Client: The target is an acetyltransferase domain-containing protein: MKEEFIYHKADDHTSIMTSNGEGICHVAIDKIEKSCAYIYDVSVEEKHRRKGYGNKLIEEAENVARNLGANVVSLLAEKDKFTVDWYKRKGYKPLFSDEKYITLYKNI

The starting design is an 86-residue minibinder: NILVRLKVLEFAVQLGLMYEYYKNGEPEKLYKALKRYLRRIKKFIEKVKDDPSVSKSILKELYDIQKEMEEVKKKFYKKYGDKYPN

Folding the sequences together gives this model.
Amino acid sequence: MKEEFIYHKADDHTSIMTSNGEGICHVAIDKIEKSCAYIYDVSVEEKHRRKGYGNKLIEEAENVARNLGANVVSLLAEKDKFTVDWYKRKGYKPLFSDEKYITLYKNI
Amino acid sequence: NILVRLKVLEFAVQLGLMYEYYKNGEPEKLYKALKRYLRRIKKFIEKVKDDPSVSKSILKELYDIQKEMEEVKKKFYKKYGDKYPN
């Protein structure tokens, strides 16, 4: 049984929200190269960050992207060591960065 | 080549969010997005403009997105410029 998520499909993205409303993200598929997806506006309430909700939310975003036909996803993360290491443990690799942010990607 | 496609998608989504922030009257979010993403897309274009693996059509998409972000910036300062430094 998958975790309880609520989905909203719009024309240009799919929103994924935890059933308690405290975790959310969005998935967009490229209109030209439909194998490419972008996960954005990932938000987990601070009190739930250490309970694995972030893991489940990102895993579900990857599943949604995969089901929509993507085989690669990217996202933008803050460049602090904890956040970057967290995504690297999930299989994300660096793509592009600036002073404060890094684009990470993963073959799914 | 696919990795550049991912960045184009990122910028396109961010432009869409800028339009949304403008239409919904969210000037704080729009101000932050404009400052951040106009700098980022300029840097990325400079990084890839001479890369032979990047097609002319991809580069045109990047320039078109940048141009649209600049147009949103003009609308933003016309409406909110007395409150936000350029």
């Amino acid at each position: 049984m998958k975790e309880e998520f609520i989905y909203h499909k719009a024309d240009d993205h799919t929103s994924i929200m935890t059933s308690n409303g405290e975790g959310i993200c969005h998935v967009a598929i490229d209109k030209i190269e439909k194998s490419c997806a972008y996960i954005y506006d990932v938000s987990v309430e601070e009190k739930h960050r250490r309970k694995g909700y972030g893991n489940k939310l990102i895993e579900e975003a990857e599943n949604v992207a995969r089901n929509l036909g993507a085989n690669v996803v990217s996202l933008l993360a803050e460049k602090d060591k904890f956040t970057v290491d967290w995504y690297k443990r999930k299989g994300y690799k660096p793509l592009f960065s600036d002073e404060k942010y890094i684009t990470l990607y993963k073959n799914i | 080549n696919i990795l550049v496609r991912l960045k184009v998608l990122e910028f396109a989504v961010q432009l869409g969010l800028m339009y949304e922030y403008y239409k919904n009257g969210e000037p704080e979010k729009l101000y932050k997005a404009l400052k951040r993403y106009l700098r980022r897309i300029k840097k990325f274009i400079e990084k890839v403009k001479d890369d032979p693996s990047v097609s002319k059509s991809i580069l045109k998409e990047l320039y078109d997105i940048q141009k649209e972000m600049e147009e949103v910036k003009k609308k933003f300062y016309k409406k909110y410029g007395d409150k936000y430094p350029n």

How does it sit on the target?

Consultant: Its first helix lies across the target's strands. Binder Leu6 nestles among target Cys36, Val72, Ser74, Leu95 and Tyr105, while binder Leu9, Glu10 and Val13 gather around target Tyr38. Binder Arg5 pairs with target Asp30, and the second helix reaches target Phe96, Asp98 and Tyr101. All structures and binding outcomes here are computed predictions, not measurements.

Client: Let's compare each mutant with the best design so far, the parent. What does R5M do?

Consultant: It is predicted to be severely damaging. Arg5, in the first helix, forms a salt bridge with target Asp30 and rests against target Ile32 and Glu33. Methionine keeps only the Glu33 contact, and a neutral side chain probably suits this acidic loop poorly.

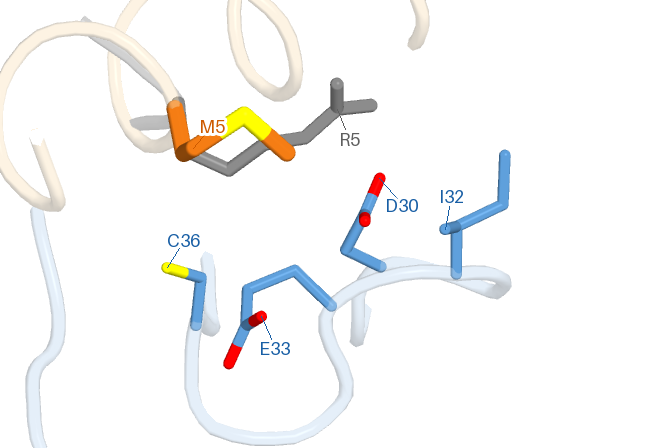
R5M beside target Asp30, Ile32, Glu33 and Cys36, with the old side chain gray, the new one orange and target residues blue. These views use one predicted model apiece and draw its polar contacts as dashes; only those that persist from model to model count as bonds in the text.

Client: What about K7R?

Consultant: This swap is predicted to be tolerated, with essentially no change, so the parent stays. Like lysine, arginine at this first-helix site lies against target Leu95 and Phe96, but it gives up the hydrogen bond to target Thr103. New contacts from binder Tyr37 to target Leu76 and binder Arg40 to target Phe96 may compensate.

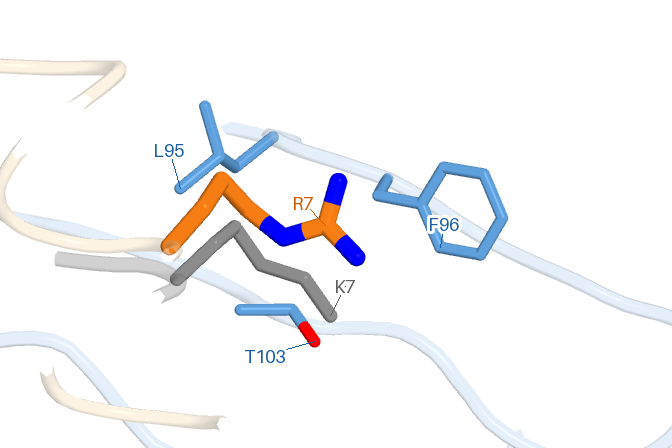
K7R with target Leu95, Phe96 and Thr103.

Client: And L6V?

Consultant: It is predicted to destabilize the complex greatly. Valine still touches target Val72, Ser74 and Leu95 but no longer reaches Cys36 or Tyr105. The shorter side chain seems to underfill this largely nonpolar patch.

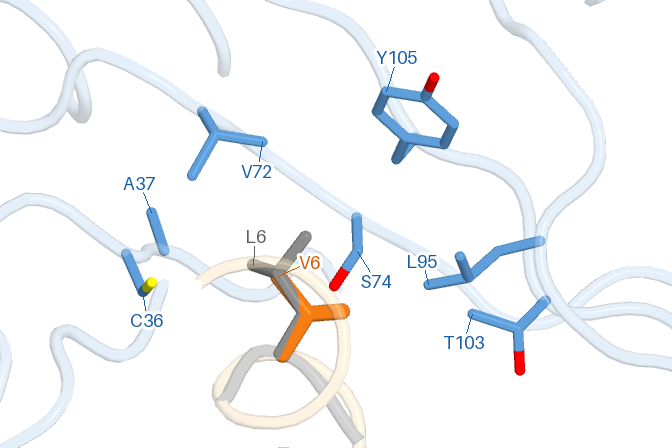
L6V among target residues including Cys36, Val72, Ser74, Leu95 and Tyr105.

Client: How does E10L fare?

Consultant: The prediction is that it is very damaging. Binder Glu10 leans on target Tyr38 and hydrogen-bonds to target Thr103. A leucine side chain cannot make that bond, which may be the problem, but the mutant cannot be placed reliably, so its contacts are unknown.

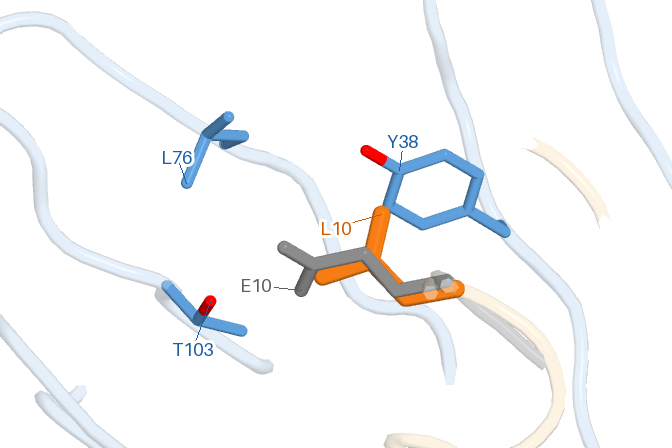
E10L laid onto the parent's pose, near target Tyr38, Leu76 and Thr103.

Client: What happens with L6W?

Consultant: Strong destabilization is predicted. How this mutant sits is uncertain, leaving no contacts to compare. Tryptophan may simply be too bulky for the space leucine occupies between target Cys36, Val72 and Leu95.

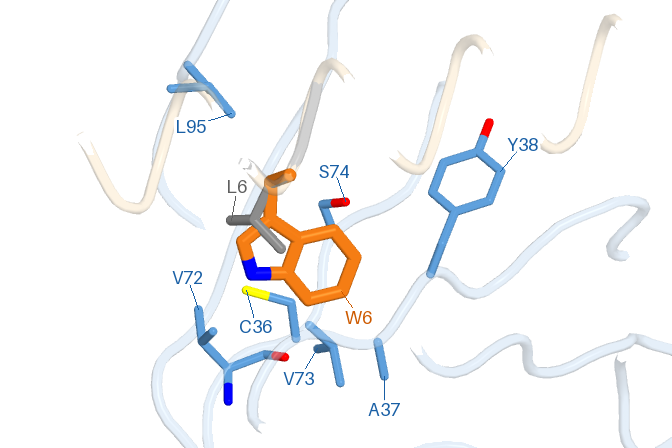
L6W superimposed on the parent's pose, with target residues including Cys36, Val72, Ser74 and Leu95.

Client: What about Y19K+D50N+I58T?

Consultant: Together these swaps are predicted to be advantageous, and the mutant becomes the parent. They lie in the first helix, a loop and the third helix, respectively, and none touches the target consistently before or after. Binder Leu9 gains a contact with target Ala28, but the contacts don't really explain the improvement, and no single swap can take the credit.

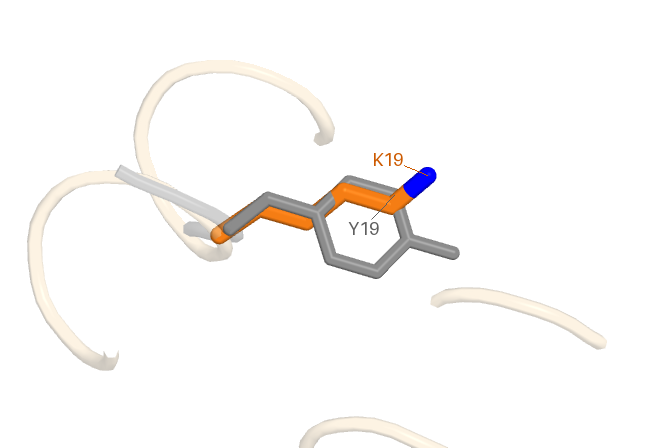
Y19K, with no target residue close enough to be drawn.

Client: How does R5K compare?

Consultant: It is predicted to be damaging. Lysine keeps the positive charge and the contact with target Glu33, yet loses target Ile32 and the Asp30 salt bridge. Binder Arg40 also loses a hydrogen bond it makes to target Thr103 in this parent. Charge alone appears insufficient, and arginine's reach and forked tip probably matter.

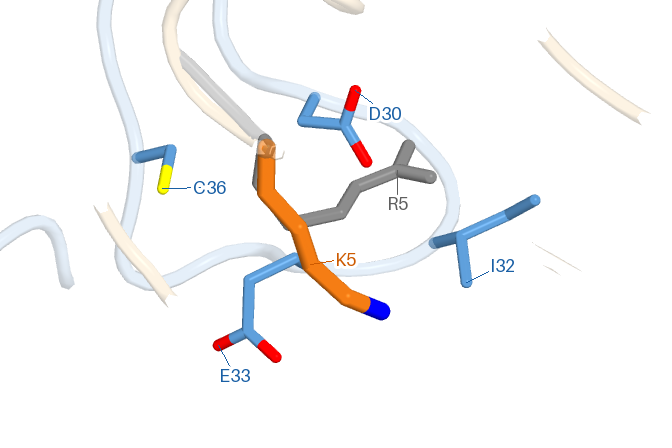
R5K next to target Asp30, Ile32, Glu33 and Cys36.

Client: And R5M on this parent?

Consultant: Again it is predicted to destabilize the complex severely. Methionine only grazes target Asp30 and Cys36, and the salt bridge is gone. Lysine's milder penalty on the same parent suggests that positive charge has some value here even without that bridge.

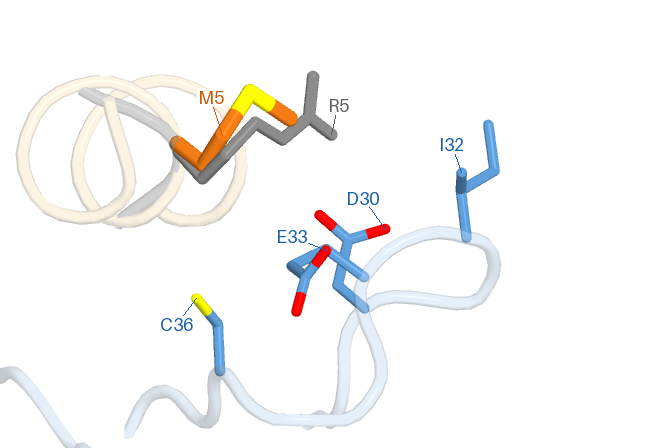
R5M with target Asp30, Ile32, Glu33 and Cys36.

Client: What does L6I do?

Consultant: This mutant is predicted to be highly damaging. Isoleucine touches the same target residues as leucine, so its own contacts don't explain why. Elsewhere, binder Ile2 loses target Cys36, and binder Arg40 loses its bond to target Thr103. Branching next to the backbone, as in valine, may disturb how the helix seats.

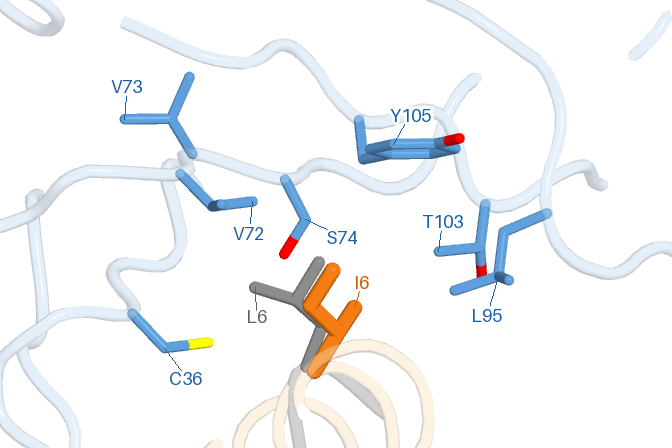
L6I amid target residues including Cys36, Val72, Ser74, Leu95 and Tyr105.

Client: How about L9K?

Consultant: It is predicted to destabilize the complex sharply. Binder Leu9 spans target Ala28 to Asp30 and Cys36 to Tyr38. Lysine keeps the former stretch and hydrogen-bonds to the backbone of target Ile29, but leaves the latter. That bond apparently cannot repay the lost nonpolar packing.

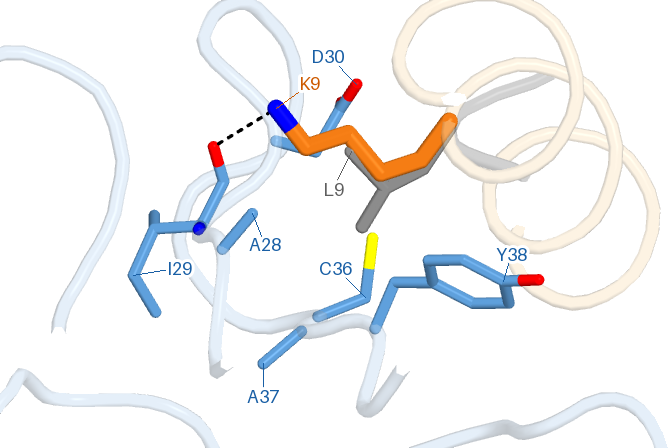
L9K with target Ala28, Ile29, Asp30, Cys36, Ala37 and Tyr38.

Client: What happens with R40Y?

Consultant: It is predicted to stabilize the complex and is carried forward. Arg40, in the second helix, has a salt bridge to target Asp98 and a hydrogen bond to target Thr103. Tyrosine gives up the bridge but settles against target Leu76, Phe96, Ser97 and Asp98. It still bonds to Thr103 and adds hydrogen bonds to the target backbone at Phe96 and Thr103. A well-packed ring with a polar tip plausibly outweighs the lost charge pair.

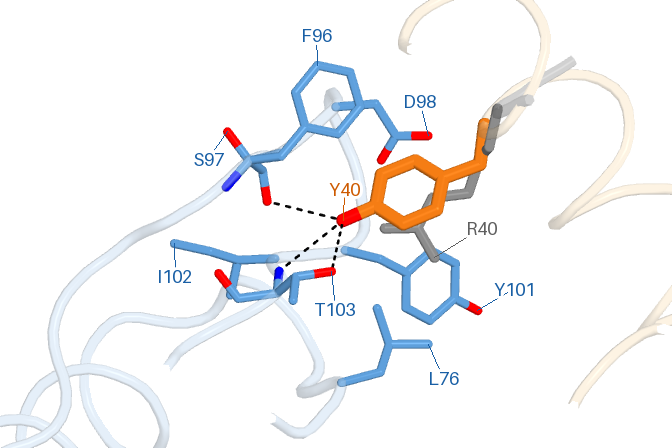
R40Y among target residues including Leu76, Phe96, Ser97, Asp98 and Thr103.

Client: And Y37D?

Consultant: The swap is predicted to be advantageous, giving a new parent. Tyr37, in the second helix, rests on target Leu76, which aspartate hardly brushes. Binder Glu10 and Arg36 now reach Leu76, and Glu10 packs against target Thr103, although Arg36 loses its hydrogen bond to target Tyr101. Removing the ring may let its neighbors sit closer.

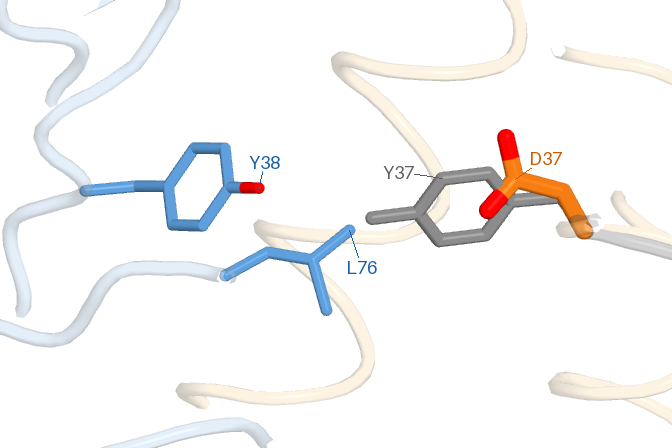
Y37D near target Tyr38 and Leu76.

Client: How does V13H fare?

Consultant: It is predicted to be heavily damaging. Histidine touches target Tyr38 and Tyr40 just as valine does. Along the same helix, however, binder Leu9 loses target Ala28 and Cys36, and binder Leu17 loses target Tyr40. The larger, more polar ring may prop the helix away from the surface.

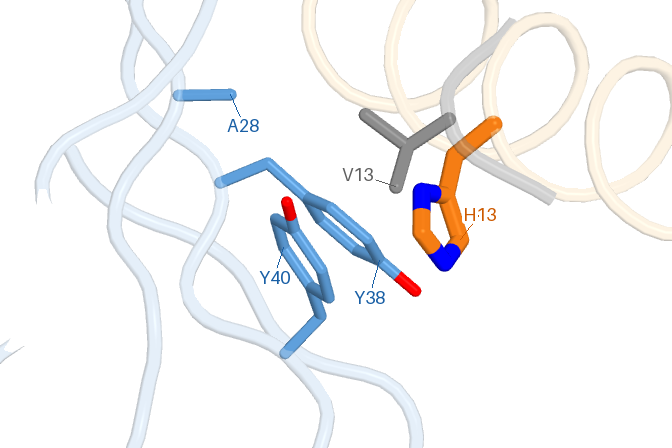
V13H with target Ala28, Tyr38 and Tyr40.

Client: What does K7R do on the current parent?

Consultant: Here it is predicted to destabilize the complex. Arginine stays against target Leu95, Phe96 and Thr103 but lacks lysine's hydrogen bond. Binder Glu10 also loses target Leu76, and binder Lys43 loses a salt bridge to target Glu99. Since the starting design tolerates this swap and the same missing hydrogen bond, the cost probably depends on the surrounding interface.

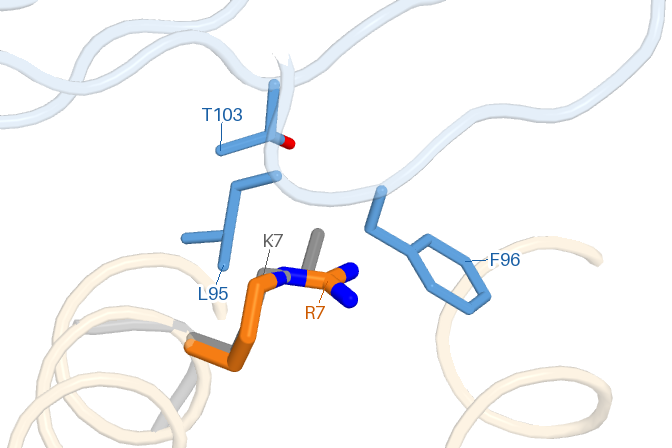
K7R beside target Leu95, Phe96 and Thr103.

Client: What about R5Q+K7R+K47Y?

Consultant: The combination is predicted to be severely damaging. Binder Gln5 replaces the salt bridge to target Asp30 with a hydrogen bond and loses target Ile32. Binder Arg7 keeps the bond to target Thr103 this time, and Tyr47, in the second helix, touches target Phe96 as lysine does. The lost bridge is a likely contributor, given the other position 5 mutants, but the effects cannot be separated.

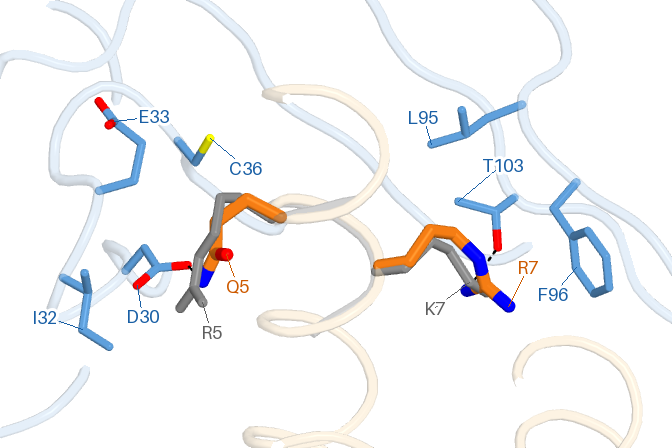
R5Q and K7R with target residues including Asp30, Glu33, Leu95, Phe96 and Thr103.

Client: How does L6F compare?

Consultant: A large destabilization is predicted. Phenylalanine keeps leucine's partners except target Val73, which leucine reaches in this parent. Binder Leu9 loses target Cys36, and binder Glu10 no longer packs against target Thr103. With smaller, larger and differently branched replacements all faring badly, the site seems to select for leucine's shape.

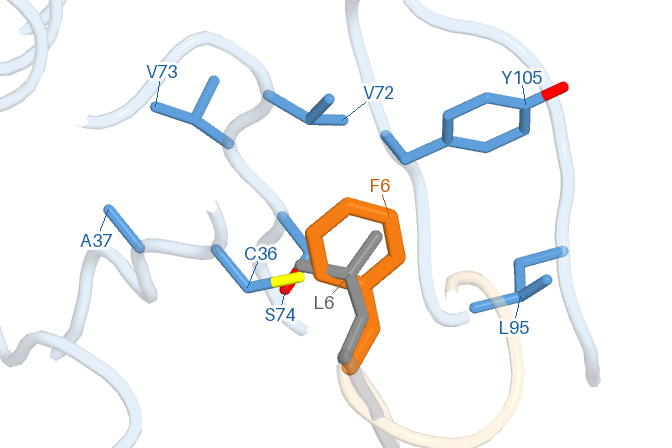
L6F among target residues including Cys36, Val72, Val73, Leu95 and Tyr105.

Client: And F44L?

Consultant: It is predicted to be damaging. Both side chains touch target Phe96 from the second helix, but leucine may miss a favorable contact between aromatic rings. Next door, binder Lys43 trades its salt bridge with target Glu99 for a hydrogen bond to the backbone of target Ser97, which could also contribute.

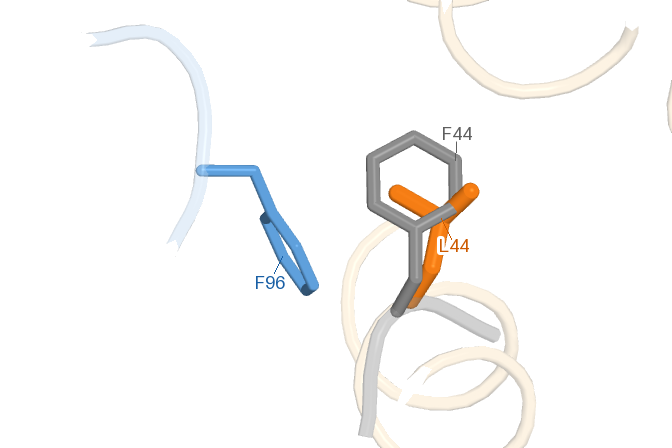
F44L beside target Phe96.

Client: Which design is best overall?

Consultant: The one carrying Y19K+Y37D+R40Y+D50N+I58T. It is predicted to form a far more stable complex than the starting design, and its interface is modeled with confidence. Its sequence is: NILVRLKVLEFAVQLGLMKEYYKNGEPEKLYKALKRDLRYIKKFIEKVKNDPSVSKSTLKELYDIQKEMEEVKKKFYKKYGDKYPN

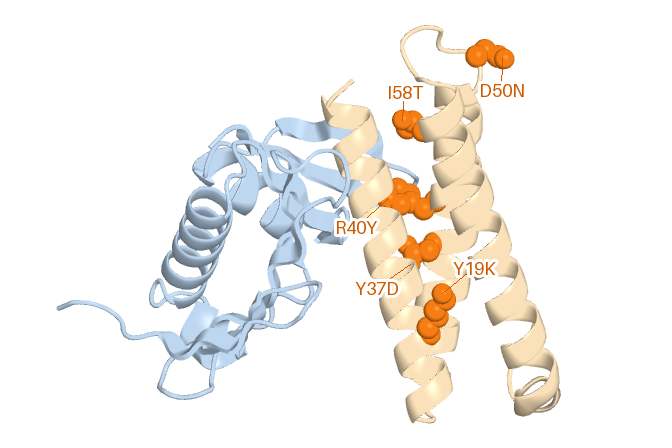
The whole final complex, with the target pale blue, the binder pale orange and side chains that differ from the start as orange spheres.

Client: So what does this target want from a binder?

Consultant: The predictions favor a closely fitted first helix. That means binder Leu6 in the patch around target Val72 and Leu95, nonpolar Leu9 spanning the strands at target Ile29 and Ala37, and compact Val13 against target Tyr38 and Tyr40. Polar anchors accompany them: binder Arg5 for target Asp30, and binder Glu10 and, less strictly, Lys7 for target Thr103.

On the binder's second helix, they favor tyrosine at 40 to combine packing with bonds to the target backbone, aspartate over tyrosine at 37 alongside it, and aromatic Phe44 against target Phe96. They argue against reshaping binder Leu6, placing lysine at 9, making 10 nonpolar, enlarging 13 to histidine or giving up the Arg5 salt bridge. Even swaps that preserve charge or size can weaken predicted binding on this surface.